# Reading an Antibody Interface on a RelE/ParE Toxin

The surface covered by this antibody Fv spans a helical face, a strand near the N-terminus and parts of the C-terminal tail, mixing nonpolar side chains with charged ones. It belongs to a bacterial RelE/ParE family toxin from a type II toxin-antitoxin system. Every structure and outcome here is computed, and none is measured in a binding experiment.

Target sequence: MRYSFHPEARLEFTEATMYYVEKSPSLGAAFYSEMEDAIKKIVENPELYRIIDEDVRRCLTKRFPYAVLYTIEDNYILLLAIMHCSRKPSYWKHRITPRSSSRTTHTPSSPR

Starting design: VH: QVQLVQSGAEVKKPGASVKVSCKASGYSFSLHFIHWVRQAPGQGLEWMGWILPIFGKTNYTQMFQGRVTMTRDTSISTAYMEVSRLRSDDTAVYYCARSNRIPARHPTLVVWGKGTTVTVSS VL: QSALTQPPSASGSPGQSVTISCTGTSSRKGRYYEDSWYQQHPGKAPKLMIYEDLILHSGVPDRFSGSKSGNTASLTVSGLQAEDEADYYCSSHASSNNTVFGGGTKLTVL

Folding the sequences together gives this model.
Amino acid sequence: MRYSFHPEARLEFTEATMYYVEKSPSLGAAFYSEMEDAIKKIVENPELYRIIDEDVRRCLTKRFPYAVLYTIEDNYILLLAIMHCSRKPSYWKHRITPRSSSRTTHTPSSPR
Amino acid sequence: QVQLVQSGAEVKKPGASVKVSCKASGYSFSLHFIHWVRQAPGQGLEWMGWILPIFGKTNYTQMFQGRVTMTRDTSISTAYMEVSRLRSDDTAVYYCARSNRIPARHPTLVVWGKGTTVTVSS
Amino acid sequence: QSALTQPPSASGSPGQSVTISCTGTSSRKGRYYEDSWYQQHPGKAPKLMIYEDLILHSGVPDRFSGSKSGNTASLTVSGLQAEDEADYYCSSHASSNNTVFGGGTKLTVL
């Protein structure tokens, strides 16, 4: 199944990765690998994780204080947040507005 | 502007190794995947694998497992691809191409090097 | 890399339209909307034309277009010009960030 990042989730992923890289390259690599594994599990079994709020589901990472929040859209998965577990539980809710077109937020890695 | 500048043509004998360089400029080298793609004379494009420079993480197509090594030097924004135990059917043009930044996505190979011709002759 | 099938050749006269197909082999993964198209002139590196099946890369003339139906992606060149004579490759992903190419199509402008 295809997936796409909400723009703010992409930023969160990058910022979290760089945070751990600054502590050590090996810790950054471990975080990155664990996040990739979480996304792979979501894509392979989108309904495995329970709905926590409306249509939003949550996959917790094992070794890092982060969760992947996502929704299942018609024919793809929207990754809404790469959430540090200390964040306010509802800080991401503006990301699920109906005016956000799932197909138009589906942007490839920029040609940049 | 984003550029990938590759090393010059190489002539090798069977059993030798070749190491091709790909120097990047105009973007944040560490955060974007570099792919390697080869093309034998008169043939199509063949994907070999990628490297993610910030971690040195690699992934190779099964055909090249055990014979290819992709590395980088982030201090000079340069990626390297080495093929060992060369055979005559390794004669090809070898391209580097930049794709997505992290996080991983389906690859779009936007910027390509001009290619490095490697000839393996007995 | 035999997961994507393209016709080995295609041709058209100047001003006509030509469509090049790219068919994935059976699995649901071969039907992703993340197919790309590359143009390659002789002796030159490939150039990205279309990504995500439908999106024209910056600087590519709008007479190039992409579409997808089922497990078949298509590249259409309208208003065919002599400079469009080249090899065309489709690509798709095999897994996260991995790629596979079609066998290529030689487009001849008559």

Binder residues are marked VH or VL and numbered sequentially along each chain, not by an antibody numbering scheme.

## 1. VL Glu34Arg

Problem: What does reversing a charge in CDR-L1 with VL Glu34Arg do to the starting design?

Solution: The swap is predicted to weaken binding and is dropped. The glutamate forms a salt bridge with target Arg2, whereas the mutant cannot be placed reliably on the target. Repulsion between the two arginines is a plausible cause.

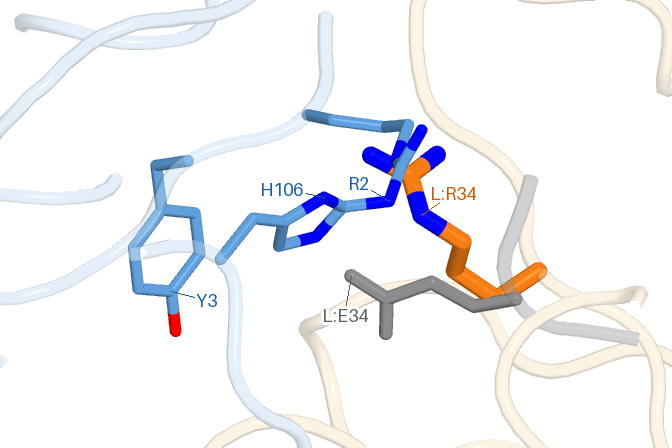
VL Glu34Arg is laid onto the earlier design's pose, with the old side chain gray, the new one orange and target Arg2, Tyr3 and His106 blue. These views use one predicted model apiece and draw its polar contacts as dashes; the text follows the consensus of the predictions, so the two can differ.

## 2. VL Tyr32Lys and Tyr33Ile

Problem: How does the design fare when VL Tyr32Lys and Tyr33Ile remove two rings from CDR-L1?

Solution: The prediction hardly moves, so the starting design stays. VL Tyr32 hydrogen-bonds to the backbone of target Met1, and both tyrosines lie against target Arg2. In the mutant, the lysine meets Arg2 despite their like charges, and the isoleucine has no lasting contact. The rings seem dispensable in this pose.

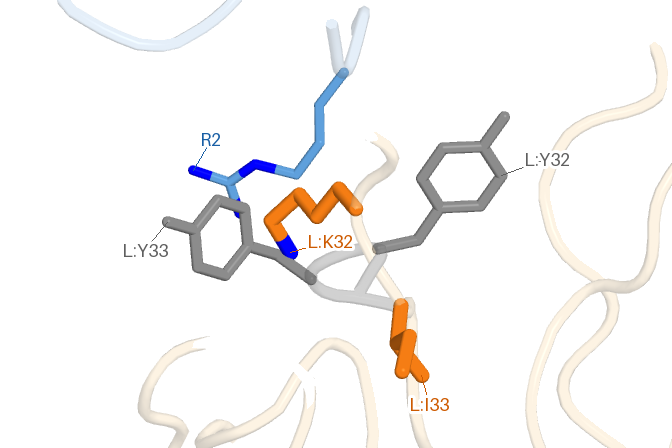
VL Tyr32Lys and Tyr33Ile appear beside target Arg2, with the old binder laid onto the new pose.

## 3. VL Glu34Phe

Problem: What happens when VL Glu34Phe replaces the CDR-L1 acid with an aromatic ring?

Solution: This mutant outperforms the start in silico and becomes the best design so far. The salt bridge to target Arg2 goes, but the ring still rests against that residue and also reaches target His106. Nonpolar contact may be worth more here than a charge pair, which must compete with water.

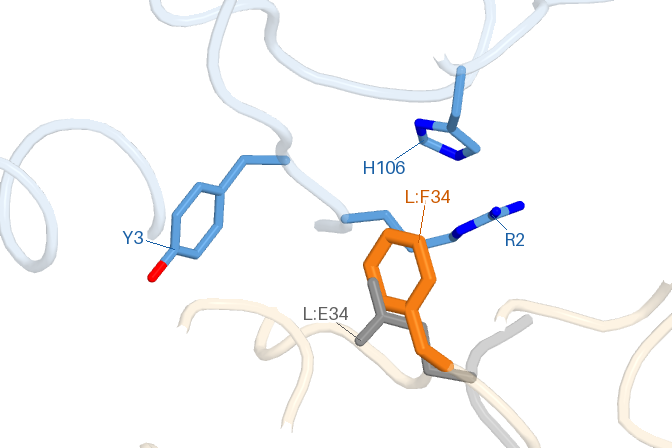
VL Glu34Phe is shown with target Arg2, Tyr3 and His106.

## 4. VH Phe55Tyr and Val110Ala

Problem: What follows from combining VH Phe55Tyr in CDR-H2 with VH Val110Ala in CDR-H3?

Solution: The predicted loss is large, and neither swap is kept. VH Phe55 sits against target Val21, Gly28, Ala29 and Tyr32, and VH Val110 against target Pro111. The mutant has no dependable pose. A hydroxyl may be hard to bury in that largely nonpolar helical patch, though the two effects cannot be separated.

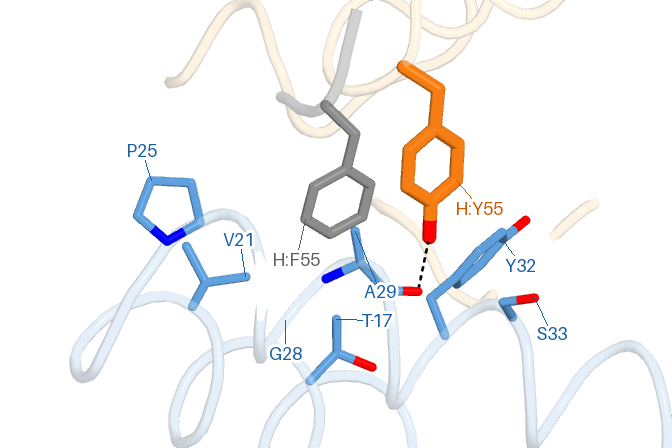
VH Phe55Tyr is drawn among target residues including Val21, Gly28, Ala29 and Tyr32.

## 5. VL Phe34Leu

Problem: Does it matter if VL Phe34Leu makes this CDR-L1 side chain aliphatic?

Solution: The calculation finds little difference, and phenylalanine stays. Leucine keeps the contact with target Arg2 but loses target His106. Since both hydrophobic residues fare better than glutamate or arginine, an uncharged surface probably matters more than the ring itself.

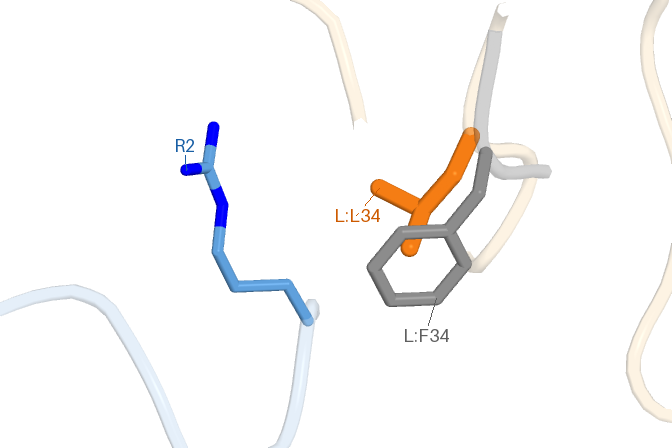
VL Phe34Leu appears beside target Arg2, with the old binder laid onto the new pose.

## 6. VH Ser99Ile

Problem: How does CDR-H3 respond to the bulkier, branched side chain of VH Ser99Ile?

Solution: The mutant is disfavored by the calculation, so serine remains. The serine only grazes target Pro111, while isoleucine finds no consistent partner and the pose shifts. The added bulk may disturb the loop, but the contacts alone do not explain the loss.

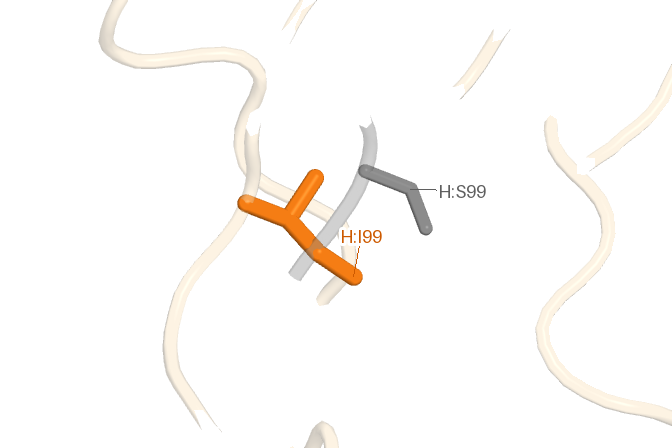
VH Ser99Ile is shown with no target residue near enough to draw.

## 7. VH Lys57Trp

Problem: What comes of trading a CDR-H2 charge for a large ring through VH Lys57Trp?

Solution: The two designs come out about level in silico, and lysine is retained. Its salt bridge with target Glu36 gives way to tryptophan contacts with target Ala29 and Tyr32. One kind of interaction may simply offset the other.

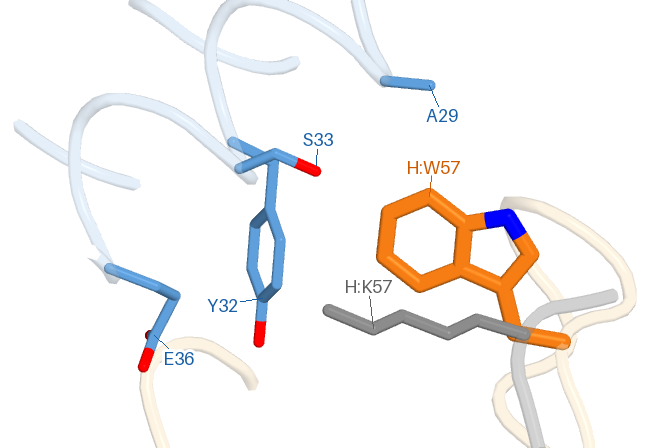
VH Lys57Trp is shown with target Ala29, Tyr32, Ser33 and Glu36.

## 8. VH Ile54Trp

Problem: What does a tryptophan do elsewhere in CDR-H2, as VH Ile54Trp?

Solution: It is predicted to weaken binding sharply and is discarded. Isoleucine lies against Met18 and Val21 on a target helix, but with tryptophan no trustworthy arrangement emerges. The indole is probably too large for this spot.

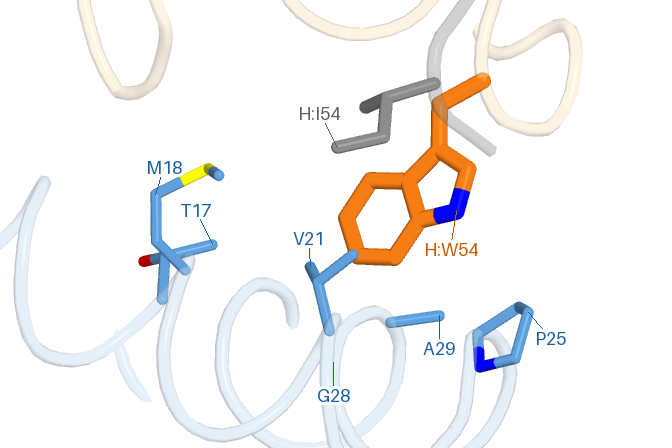
VH Ile54Trp is drawn near target residues including Thr17, Met18, Val21 and Pro25.

## 9. VH Phe33Trp

Problem: How does enlarging a CDR-H1 ring with VH Phe33Trp play out?

Solution: Predicted binding is essentially unchanged, and the swap is not adopted. Tryptophan settles against target Tyr32, which phenylalanine only brushes. As the pose shifts, VL Glu52 gains contact with target Ser109, but VH Leu52 loses target Tyr32, suggesting an even trade.

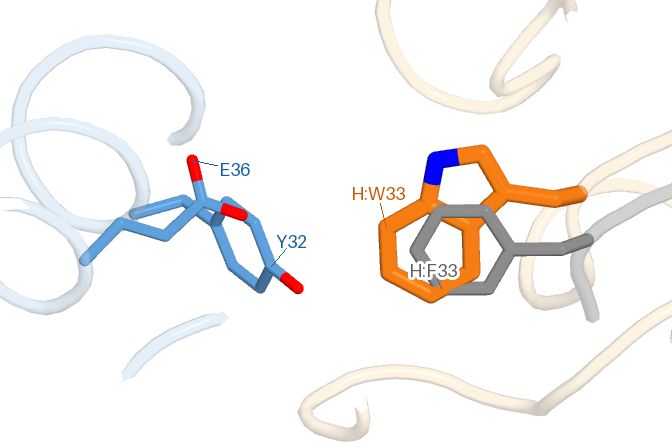
VH Phe33Trp is shown with target Tyr32 and Glu36.

## 10. VH Leu31Met

Problem: What is the effect of VH Leu31Met, which puts a longer, more flexible side chain in CDR-H1?

Solution: Neither a gain nor a loss is predicted, so leucine stays. Methionine makes fuller contact with target Met18, which leucine scarcely reaches. That extra contact apparently counts for little by itself.

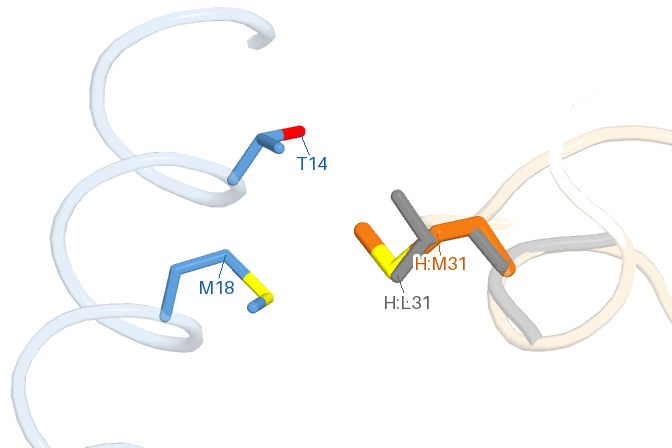
VH Leu31Met is shown with target Thr14 and Met18.

## 11. VH Val110Asp

Problem: What happens when VH Val110Asp puts an acid at a nonpolar CDR-H3 position?

Solution: The calculation favors it, making this the best design so far. Valine rests on target Pro111, while aspartate holds no steady contact. The pose shifts, and VH Arg105 comes to lie against target Arg10. These contacts do not readily explain the gain, which may be indirect.

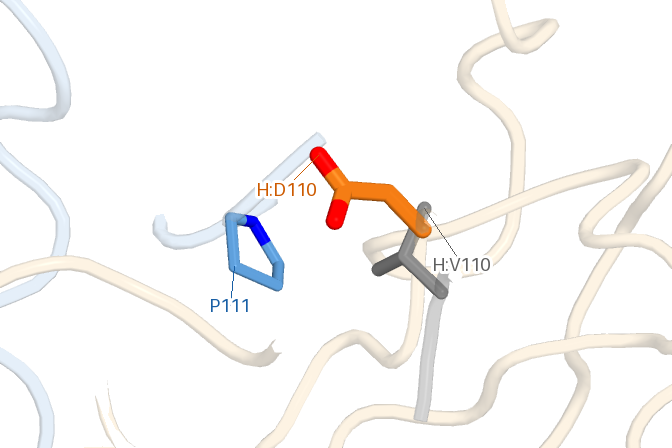
VH Val110Asp is shown with target Pro111.

## 12. VH Leu31Met and Arg105Asp

Problem: How does VH Leu31Met fare alongside VH Arg105Asp, a charge reversal in CDR-H3?

Solution: The pair brings a predicted gain, and both swaps carry forward. VH Arg105 holds a positive charge near target Arg10, whereas aspartate forms a salt bridge with it. The aspartate also lies along the target strand from Tyr3 to Phe5 and hydrogen-bonds to the Phe5 backbone and target Ser109. VH Pro103 gains a backbone hydrogen bond to target Arg10, and the methionine again meets target Met18. Because VH Leu31Met alone is neutral in an earlier design, the charge reversal is the likelier cause.

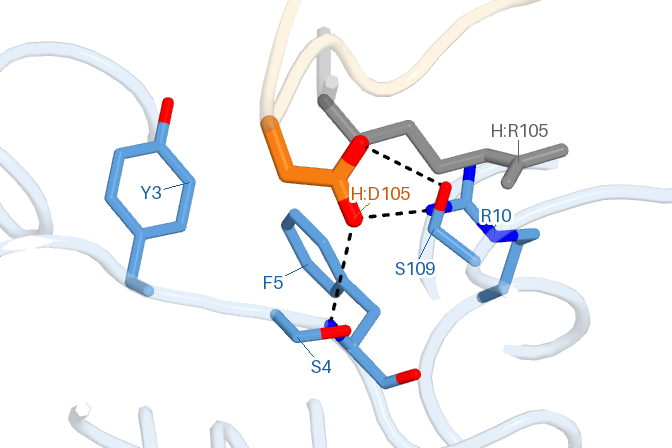
VH Arg105Asp is shown with target Tyr3, Ser4, Phe5, Arg10 and Ser109.

## 13. VH Ile102Pro

Problem: What results when VH Ile102Pro places a second proline beside VH Pro103 in CDR-H3?

Solution: The swap is predicted to strengthen binding and is kept. Like isoleucine, proline contacts target Tyr32 and makes a backbone hydrogen bond to target Thr14, but it adds target Phe13. The pose shifts, bringing VH Arg101 against target Thr14. VH Lys57 trades its salt bridge with target Glu36 for contact with target Tyr32, and VH Ala104 loses a backbone hydrogen bond to target Tyr3. Adjacent prolines may stiffen the loop in a shape that suits the helical face.

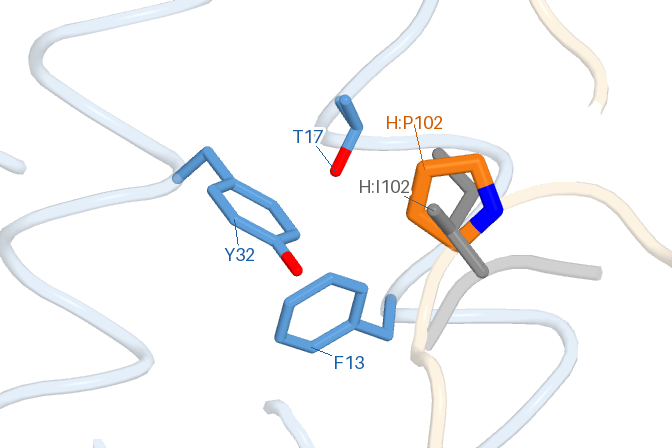
VH Ile102Pro is shown with target Phe13, Thr17 and Tyr32.

## 14. VH Asn100Gly, VH Pro103Arg and VL Tyr32Phe

Problem: What is the joint effect of VH Asn100Gly and Pro103Arg in CDR-H3 and VL Tyr32Phe in CDR-L1?

Solution: This mutant underperforms by a wide margin in silico and is set aside. In the best design so far, VH Asn100 skims target Arg10, VH Pro103 nestles against target Phe5, Arg10 and Phe13, and VL Tyr32 now contacts target His6, Pro7 and Leu78. The mutant's placement is too uncertain to read. Replacing a snug proline with a positive charge near Arg10 is a reasonable suspect, but no swap is tested alone.

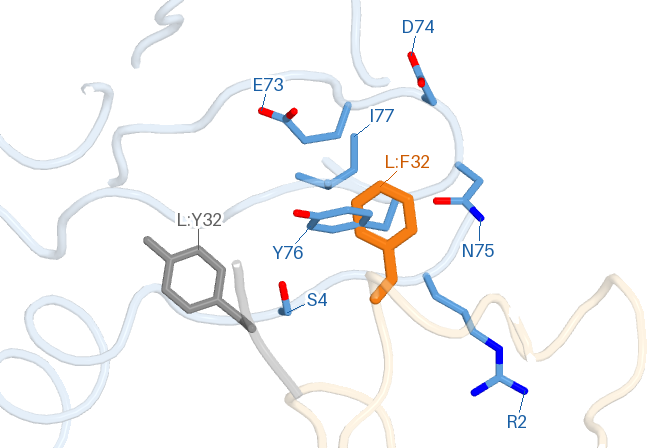
VL Tyr32Phe is laid onto the earlier design's pose, near target residues including Arg2, Ser4, Asp74 and Tyr76.

## 15. VH Met31Arg, Ile54Val and Asp105Ser

Problem: How does the design respond to one swap in each VH CDR: Met31Arg, Ile54Val and Asp105Ser?

Solution: The trio is favored by the calculation and carried forward. Arginine contacts target Met18, whereas the methionine by this stage lies on target Val21. Valine only brushes target Val21 and Pro25, loosening isoleucine's contact with Val21. Serine keeps target Tyr3, loses target Phe5 and replaces the salt bridge to target Arg10 with backbone and side-chain hydrogen bonds. Elsewhere, VH Pro102 gains target Thr17 and Met18, while VH Leu52 loses target Tyr32 and VH Phe55 loses target Thr17. No single swap can be credited.

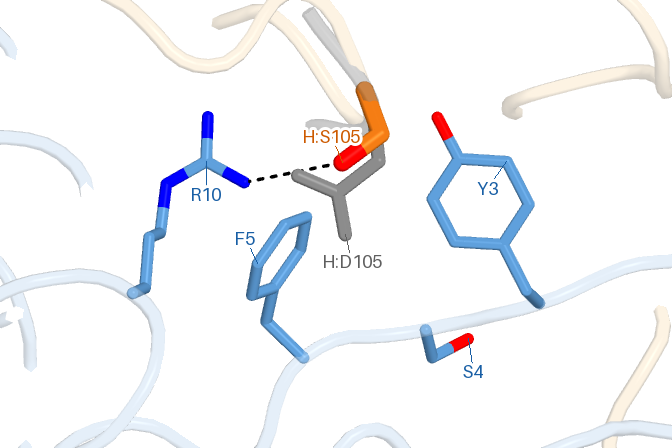
VH Asp105Ser is shown with target Tyr3, Ser4, Phe5 and Arg10.

## 16. VL Ser27Arg

Problem: What does a long, positive side chain do in CDR-L1, as VL Ser27Arg?

Solution: The computed result is about the same, so serine stays. Arginine lies against target Asn75, where serine only skims target Asn75 and Tyr76. Meanwhile, VL Arg31 loses target Thr97, and VL Glu52 loses its contact and hydrogen bond with target Ser109, perhaps cancelling any benefit.

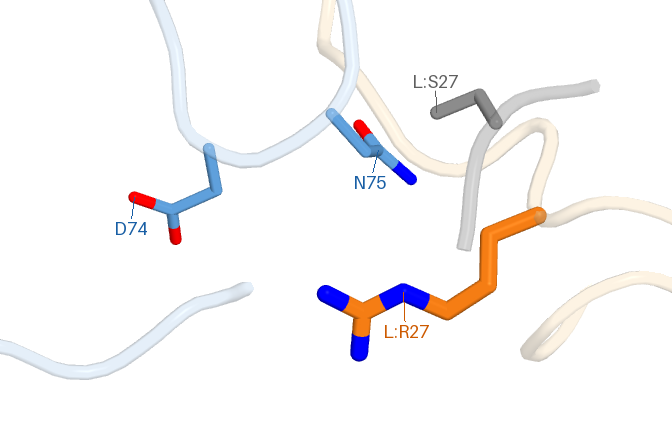
VL Ser27Arg appears beside target Asp74 and Asn75, with the old binder laid onto the new pose.

## What this target wants from a binder

The best design overall is mutant 15, which far outperforms the start in silico and has a confidently predicted interface. Relative to the start, it carries VH Leu31Arg, Ile54Val, Ile102Pro, Arg105Ser and Val110Asp, plus VL Glu34Phe.

Final design: VH: QVQLVQSGAEVKKPGASVKVSCKASGYSFSRHFIHWVRQAPGQGLEWMGWILPVFGKTNYTQMFQGRVTMTRDTSISTAYMEVSRLRSDDTAVYYCARSNRPPASHPTLDVWGKGTTVTVSS VL: QSALTQPPSASGSPGQSVTISCTGTSSRKGRYYFDSWYQQHPGKAPKLMIYEDLILHSGVPDRFSGSKSGNTASLTVSGLQAEDEADYYCSSHASSNNTVFGGGTKLTVL

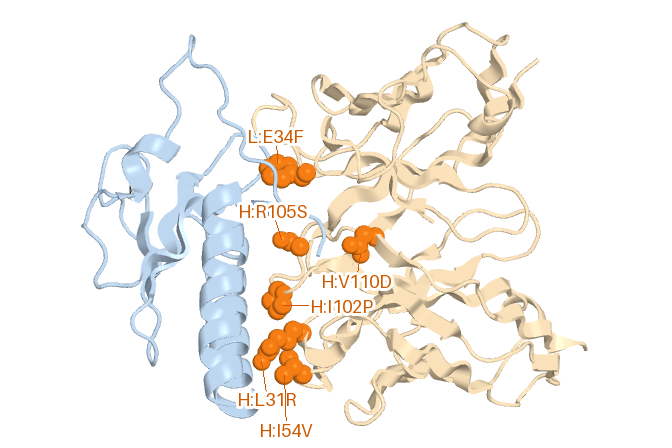
The whole final complex shows the target in pale blue, the binder in pale orange and the side chains that differ from the start as orange spheres.

The predictions favor close-fitting nonpolar side chains on the target's helical face. VH Pro102 and Pro103 cover the region around target Phe13, and VH Phe55 covers target Val21, Gly28, Ala29 and Tyr32. Near target Arg10, the favored designs carry aspartate or serine at VH position 105, either of which can accept a hydrogen bond.

At the target's N-terminal strand, the predictions favor a hydrophobic residue at VL position 34, whose phenylalanine ends up against target Ser4. VL Tyr32 covers nearby target His6 and Pro7, while VL Glu52 and Ile55 meet the tail. VH Asp110 is also favored and finally rests on target Pro111, although the reason for its benefit is unclear.

The calculations argue against arginine at VL position 34 and added bulk at VH positions 54 and 99. Less certainly, because those swaps come in combinations, they also argue against disturbing VH Phe55 or Pro103.